# Mutating a minibinder against shikimate kinase

Target, shikimate kinase from Bacteroidota: MASGKSWLGRNLARELGLDFYDLDAMVEEKTGKTISAIFDEEGEEKFREKEREALHSTAELDNCVIATGGGTPCFYDNMQWMNTQGITLFIDAPVELLVKRLLGNEKRPLVKGMDEQQLTRFIEEKLAERLPFYNQSHLCLQPDGHSDRHLEVLVDYLGRFI

Starting minibinder: SLEEERMKELGVNEEKIKEILLAAFRIHLRAFLRKMRKAKLSEKKIKYFIKLFKKRAKKDYKNWRKFRAEDFLRFLQKLFDYLKNN

The predicted pose of the binder on its target:
């Protein structure tokens, strides 16, 4: 989801001296297709297989921050796998913020053609389905508009462990 | 305490902190395994490193409230340097 995790992930990686990877970008690079094209041409099940493969390939990476897709934790054993491989963070953004960001982004095949109210309901339903997975994350951050402060807290706390 | 305030802000409790610590141990072991293989340390030296890694991690896990990555990494780096040079 468009929770701002890429911005936070990139800046977190920068502050900790780590590399940054985006899992969706890794899938796109491996397949030569956009995420949208994979969904349209091969379906969600095939995309989730490619996503899992890309996720597991990250075990070969060191010193990195990996931004996953919102659906990534909800398939296979991905959430448990991520919790054993690294430190996981759930960015619990307000629904209003997610709606605003998604209205300006037509890359996601499931939100194409929705108005604001349809998108709000869709996001609320998706979050309700996904929350049991997200709540298994090690850390939870609720953005309140002070992005620099959130970054500072994360850098400080994670520095204790890594 | 400041640490308790950060626990609340980040939604962590004691159980999650212990899970984070275990994940951190795995992260650090993986990184040092790559360093040792890149430096072409023998399998015997790598096994010895892993043995001492596990012993230290078990001790630090029991004392999780005082855990600092800086101290843990200093131990690992000294052990790596010793094995590389001997």
């Amino acid at each position: 989801m468009a929770s701002g995790k890429s911005w936070l992930g990139r800046n977190l990686a920068r502050e900790l001296g780590l590399d940054f990877y985006d899992l969706d970008a890794m899938v796109e690079e491996k397949t030569g297709k956009t995420i949208s094209a994979i969904f349209d041409e091969e379906g969600e099940e095939k995309f989730r297989e490619k996503e899992r493969e890309a996720l597991h390939s990250t075990a070969e990476l060191d010193n990195c921050v990996i931004a996953t897709g919102g659906g990534t934790p909800c398939f296979y054993d991905n959430m448990q796998w991520m919790n054993t491989q690294g430190i996981t963070l759930f960015i619990d953004a307000p629904v209003e913020l997610l709606v605003k960001r998604l209205l300006g982004n037509e890359k996601r095949p499931l939100v194409k053609g929705m108005d604001e109210q349809q998108l709000t309901r869709f996001i609320e339903e998706k979050l309700a389905e996904r929350l049991p997975f997200y709540n298994q994350s090690h850390l939870c951050l609720q953005p309140d508009g002070h992005s620099d402060r959130h970054l500072e807290v994360l850098v400080d706390y994670l520095g204790r462990f890594i | 305490s400041l640490e308790e305030e950060r626990m609340k802000e980040l939604g962590v409790n004691e159980e999650k902190i212990k899970e984070i610590l275990l994940a951190a141990f795995r992260i650090h072991l993986r990184a040092f395994l790559r360093k040792m293989r890149k430096a072409k340390l023998s399998e015997k030296k790598i096994k010895y490193f892993i043995k001492l890694f596990k012993k230290r991690a078990k001790k630090d896990y029991k004392n999780w409230r005082k855990f600092r990555a800086e101290d843990f990494l200093r131990f690992l780096q000294k052990l790596f340097d010793y094995l590389k040079n001997n």

All structures and binding outcomes here are predictions from a modeled interface, not measurements.

1. The first step changed the binder's glutamate 3 to aspartate and leucine 21 to methionine. Predicted affinity fell, and the starting design remained the running best. In helix 1, Glu3 had formed a salt bridge with target Arg160, which the shorter aspartate scarcely reached. In helix 2, Met21 made closer contact with target Phe161 than leucine had. The lost bridge may explain the fall, but neither mutation was tested alone.

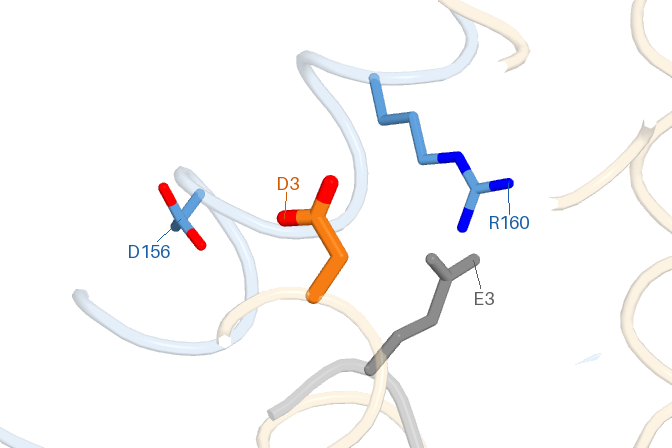
Glutamate 3 (gray) to aspartate (orange), with target Asp156 and Arg160 in blue. Throughout, dashed lines are the polar contacts of just the one model drawn; the text goes by what most predictions agree on, which may be fewer bonds.

2. Mutating isoleucine 27 to methionine left computed binding about level. Either hydrophobic side chain lay against target Gly86 and Ile87 from helix 2, although nearby binder Ala23 lost its contact with Gly86. This patch seemed to accept a branched or an unbranched chain. The mutation was not kept.

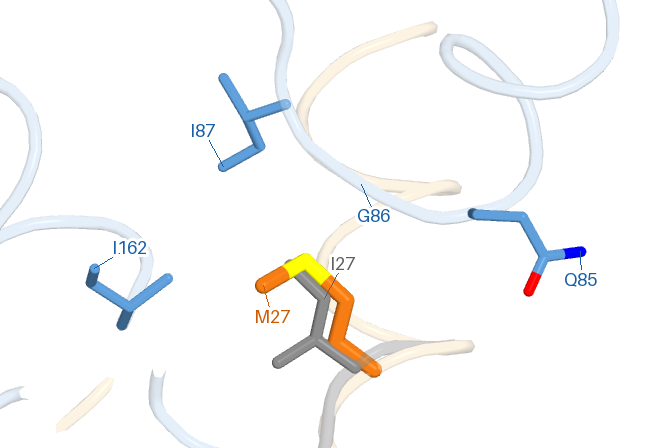
Isoleucine 27 to methionine, beside target Gln85, Gly86, Ile87 and Ile162.

3. Tryptophan 64 to tyrosine was predicted to be tolerated, and the running best stood. This loop position hydrogen-bonded to target Arg160 through its backbone, which tyrosine could do equally well. Elsewhere, binder Leu10 picked up target Leu154, and binder Val12 exchanged target Leu139 for Tyr157.

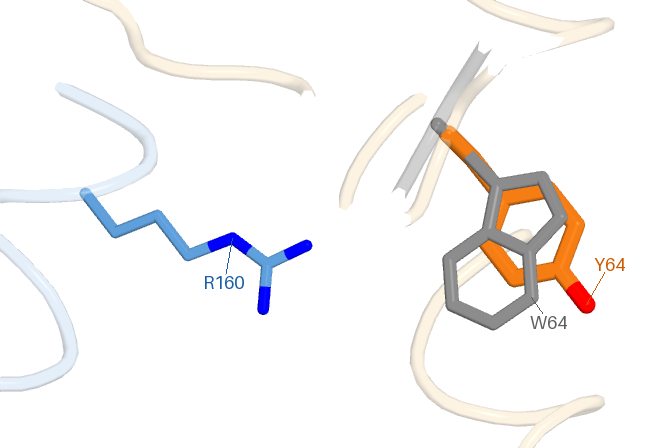
Tryptophan 64 to tyrosine, with target Arg160.

4. With arginine 68 changed to threonine, predicted affinity held steady, and the mutation was set aside. Both residues only grazed target Arg160 from the binder's loop, so there was probably little to lose or gain.

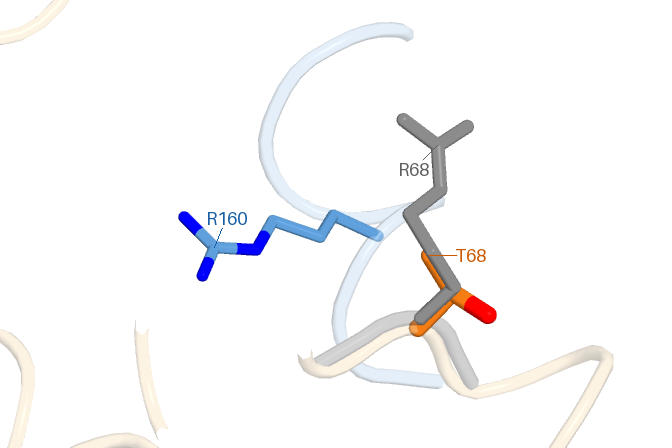
Arginine 68 to threonine, near target Arg160.

5. Lysine 16 to methionine, together with arginine 68 to asparagine, gave a poorer predicted binder and was dropped. From helix 2, Lys16 had hydrogen-bonded to the backbone of target Asn135 and Ser137 while resting against His138. Methionine has no side-chain donor and merely brushed His138, and binder Ala23 also slipped off target Gly86. Position 68 stayed marginal, making the lysine the likelier source of the loss.

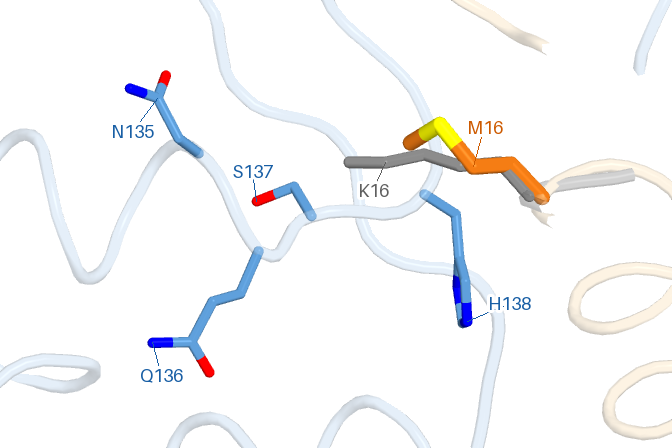
Lysine 16 to methionine, with target Asn135, Gln136, Ser137 and His138.

6. When histidine 28 became aspartate, computed binding went down, so histidine stayed. This helix 2 residue had hydrogen-bonded to the backbone of target Phe161 and leaned on Ile162. Aspartate made no lasting contact, perhaps because a short, charged side chain suits this hydrophobic end of the target poorly. Binder Ala24 and Ile27 also lost touch with target Phe161 and Ile87, respectively.

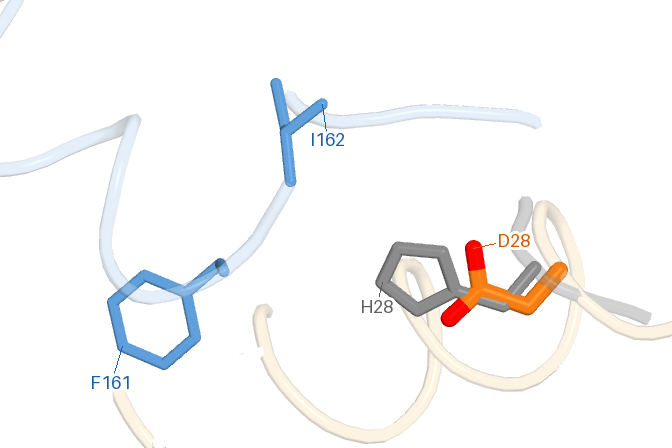
Histidine 28 to aspartate, beside target Phe161 and Ile162.

7. Phenylalanine 67 to tryptophan was predicted to be harmless, but was not adopted. The larger ring still met target Phe161, and the loop backbone kept its hydrogen bond to target Arg160. Binder Arg68 gained contact with Arg160 while binder Ile17 lost contact with Phe161. Either aromatic residue appeared to serve.

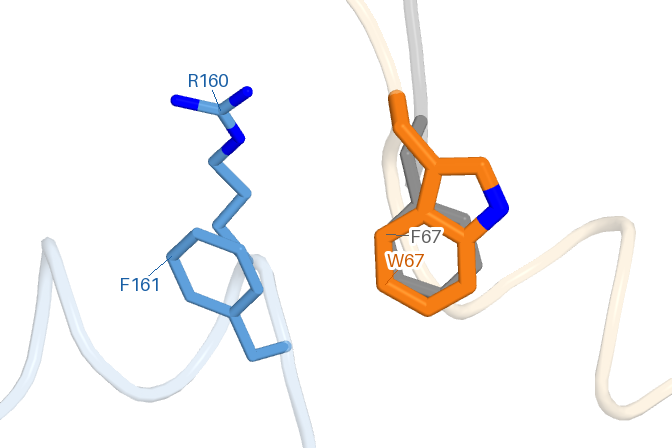
Phenylalanine 67 to tryptophan, with target Arg160 and Phe161.

8. This step changed lysine 40 to glycine and leucine 52 to phenylalanine. Predicted affinity hardly moved, and neither was kept. Position 40 lay in a loop and position 52 in helix 3, with no persistent target contact before or after, which probably explains the indifference.

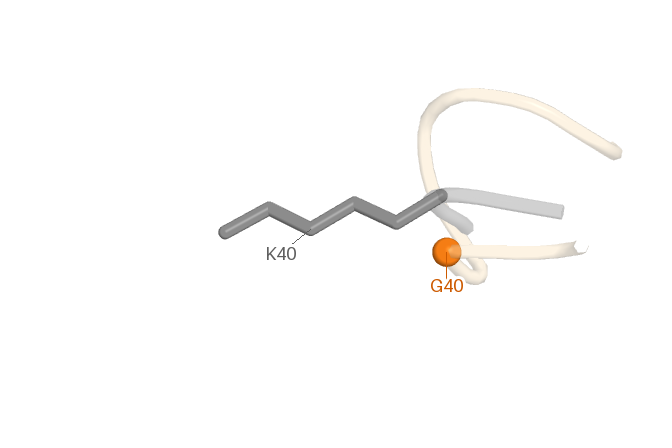
Lysine 40 to glycine, with no target residue close enough to draw.

9. Leucine 21 to isoleucine and leucine 73 to glutamate were jointly predicted to be damaging and were discarded. Ile21 sat closer against target Phe161, while Glu73, in helix 4, gave up a faint contact with target Ile162. These small changes did not explain the result. A charge at position 73 might have disturbed the binder's own packing.

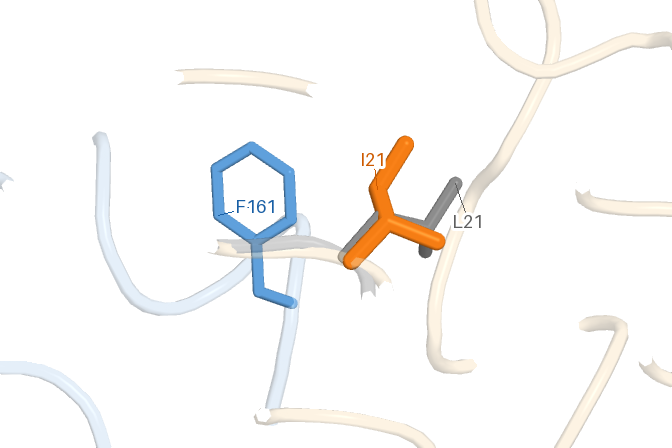
Leucine 21 to isoleucine, next to target Phe161.

10. Isoleucine 17 was mutated to alanine, and predicted affinity rose, making this the running best. Ile17, in helix 2, had pressed against target Phe161, whereas alanine only skimmed Phe161 and Tyr157. The gains came in helix 1, where binder Glu3 and Met7 now met target Tyr157 and binder Leu10 reached target Leu154. Binder Ala23 loosened from target Gly86. Removing bulk may have let helix 1 settle more closely, a reminder to look beyond the mutated residue.

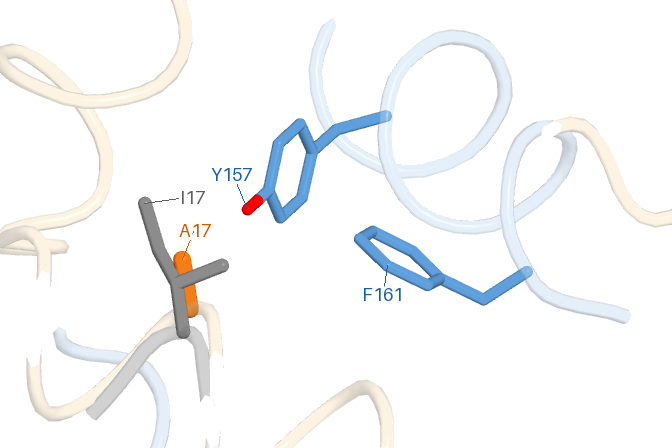
Isoleucine 17 to alanine, with target Tyr157 and Phe161.

11. On the Ala17 design, alanine 23 to glutamate was predicted to be harmful and was not retained. The longer helix 2 side chain reached target Thr84 and Gly86, where alanine had made only light contact with the surface. However, the backbone of binder Arg65 lost a hydrogen bond to target Arg160. The added packing may also have failed to repay the cost of bringing in an unpaired charge.

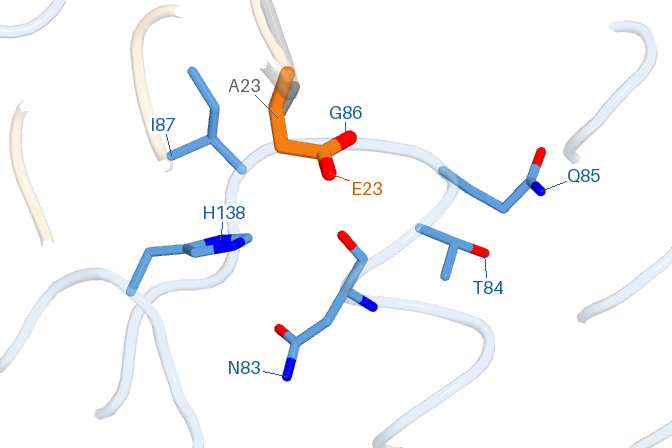
Alanine 23 to glutamate, with target Asn83 through Ile87 and His138.

12. Methionine 7 to glutamate was combined with isoleucine 27 to methionine. Computed binding went up, and both joined Ala17 in the running best. In helix 1, Glu7 preserved methionine's contact with target Tyr157, added a hydrogen bond to it and formed a salt bridge with target Arg160. Binder Glu9 also gained a hydrogen bond to target His150. Met27 covered target Gly86 and Ile87 as isoleucine had. Since it had been neutral alone in step 2, Glu7 was the probable source of the gain.

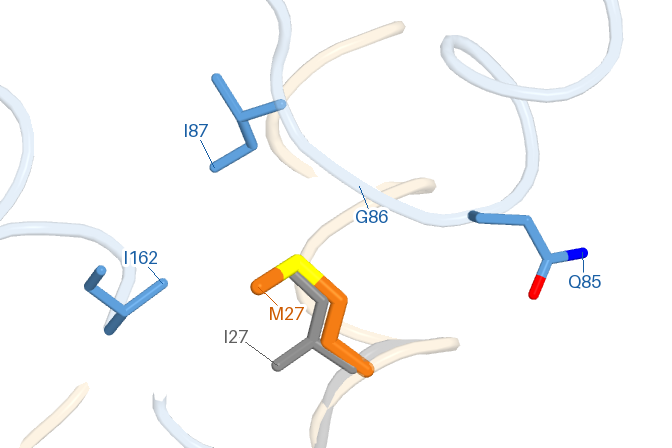
Isoleucine 27 to methionine, among target Gln85, Gly86, Ile87 and Ile162.

13. Changing glutamate 3 to methionine and isoleucine 20 to leucine made a poorer predicted binder, so neither was carried forward. Met3 touched target Tyr157 and Arg160 but could not form the salt bridge. In helix 2, Leu20 kept target Ile87 and Phe161 but traded His138 and Leu139 for Tyr157. Binder Glu9 lost its bond to target His150. The missing charge, the altered branching or both could have been responsible.

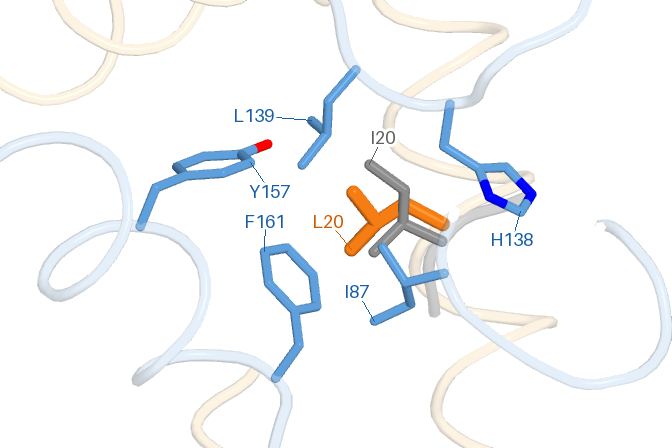
Isoleucine 20 to leucine, with target Ile87, His138, Leu139, Tyr157 and Phe161.

14. With leucine 21 changed to aspartate and arginine 30 to asparagine, predicted affinity fell sharply, and the pair was rejected. In the running best, Leu21 rested on target Phe161, while Arg30, farther along helix 2, formed a salt bridge with target Asp62 and hydrogen bonds with Gln85. The replacements made only glancing contacts, and helix 1 lost hydrogen bonds to target Tyr157 and His150 despite some new packing. Placing a charge by an aromatic ring and shortening a polar anchor may both have been costly.

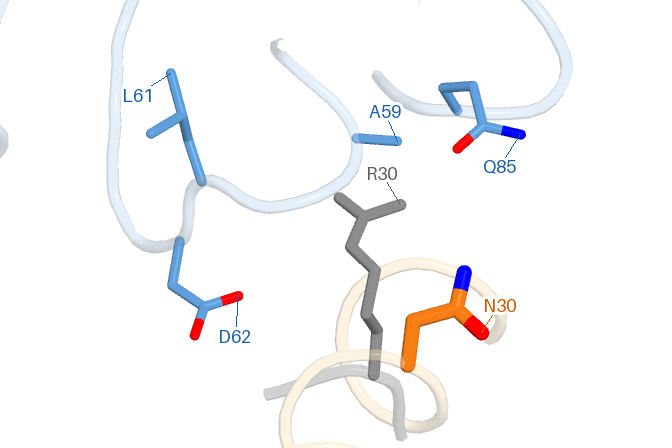
Arginine 30 to asparagine, with target Ala59, Leu61, Asp62 and Gln85.

15. Tyrosine 61 to arginine and arginine 65 to lysine left computed binding essentially unchanged, and the running best stood. Position 61, in helix 3, had no stable hold on the target in either form. Loop position 65 bonded to target Arg160 through its backbone, which the swap preserved.

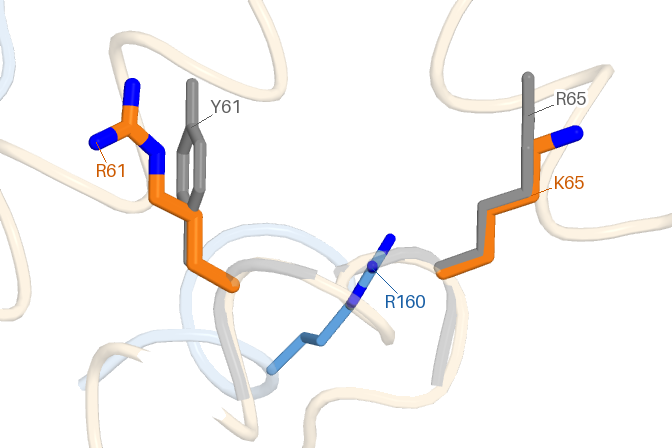
Arginine 65 to lysine and tyrosine 61 to arginine, with target Arg160.

16. Lysine 16 to leucine was predicted to be damaging, so lysine remained. Leucine still lay against target His138 but could not hydrogen-bond to the backbone of Asn135 and Ser137. Binder Glu3 also lost its packing with target Tyr157, and binder Glu9 its bond to target His150. Together with step 5, this suggested that hydrophobic contact could not replace lysine's amino group.

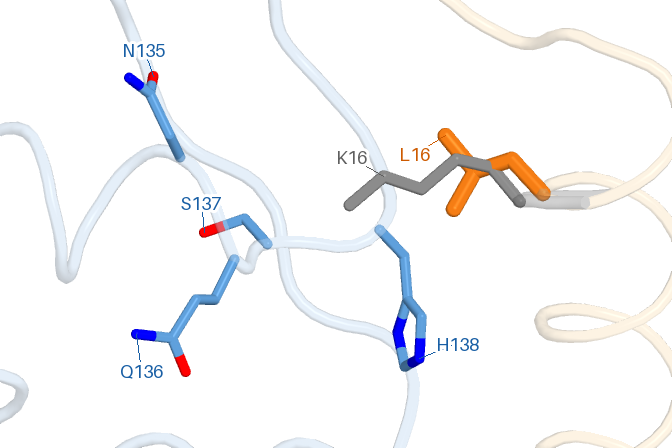
Lysine 16 to leucine, beside target Asn135 through His138.

17. After arginine 34 was changed to phenylalanine and phenylalanine 67 to asparagine, computed binding went down, and both were dropped. From helix 2, Arg34 had hydrogen-bonded to the backbone of target Ala59, lain along Glu60 and formed a salt bridge with Asp62. Phenylalanine kept only a trace of contact with Asp62. In the loop, Asn67 lost the packing against target Phe161 and the backbone bond to Arg160. The step could not separate these losses.

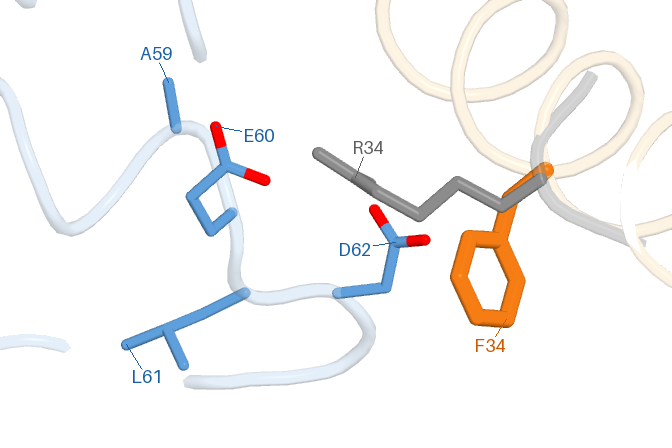
Arginine 34 to phenylalanine, with target Ala59, Glu60, Leu61 and Asp62.

18. Leucine 21 to lysine produced a poorer predicted binder and was not kept. Lysine still contacted target Phe161, so the local packing did not explain the fall. Farther away, binder Arg6 shifted its packing from target Asp156 to Tyr157, binder Val12 left Tyr157, and binder Glu9 lost its bond to target His150. The change may have altered how the helices sat on the target.

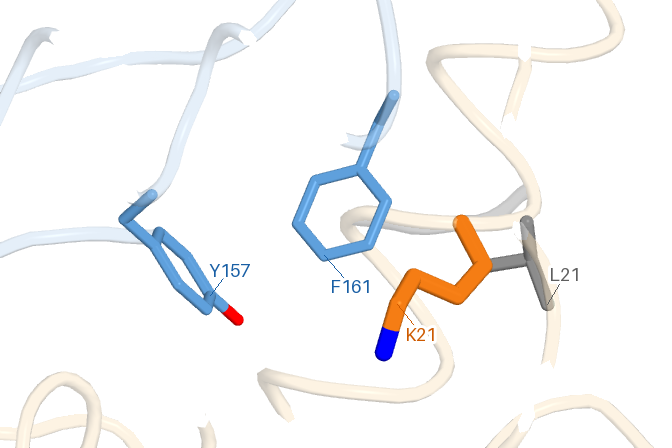
Leucine 21 to lysine, near target Tyr157 and Phe161.

The best design overall came from step 12 and was a far better predicted binder than the start. It carried methionine 7 to glutamate, isoleucine 17 to alanine and isoleucine 27 to methionine.

Final minibinder: SLEEEREKELGVNEEKAKEILLAAFRMHLRAFLRKMRKAKLSEKKIKYFIKLFKKRAKKDYKNWRKFRAEDFLRFLQKLFDYLKNN

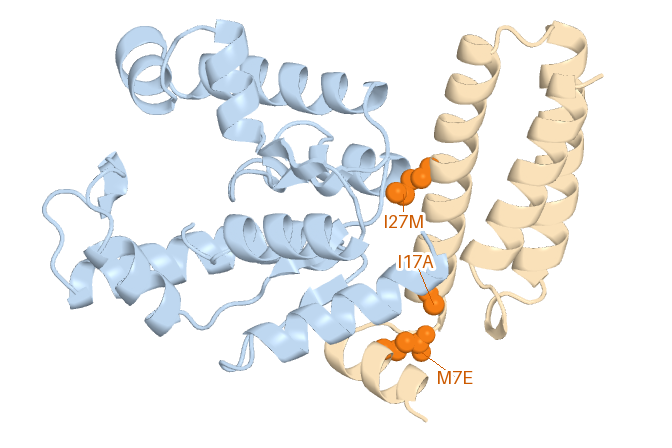
The final complex, with the target pale blue, the binder pale orange and the side chains that differ from the start as orange spheres.

The predictions favored a hydrophobic center without excess bulk. Binder Leu10, Ile20, Leu21, Ala24, Phe67 and Ala69 covered a target surface that included Leu139, Tyr157 and Phe161, and small alanine was preferred to isoleucine at position 17. Position 27 accepted isoleucine or methionine, and position 67 phenylalanine or tryptophan. Every design that replaced Leu21 fared worse, although only lysine was tested alone.

Around that center, the predictions favored polar side chains able to reach a partner. These included glutamates at binder positions 3 and 7 for target Arg160, and lysine at 16 and histidine at 28 for the target's backbone. Arginines at 30 and 34 served target Asp62 and nearby backbone. The evidence for positions 3, 7, 30 and 34 came from paired mutations and was less certain.

Binder loop positions 64 and 65, which bonded through their backbones, tolerated conservative swaps, and swaps away from the interface brought no gain. The predictions argued against shortening the polar anchors or making them hydrophobic, and against adding charges without a partner, as at positions 21, 23 and 28.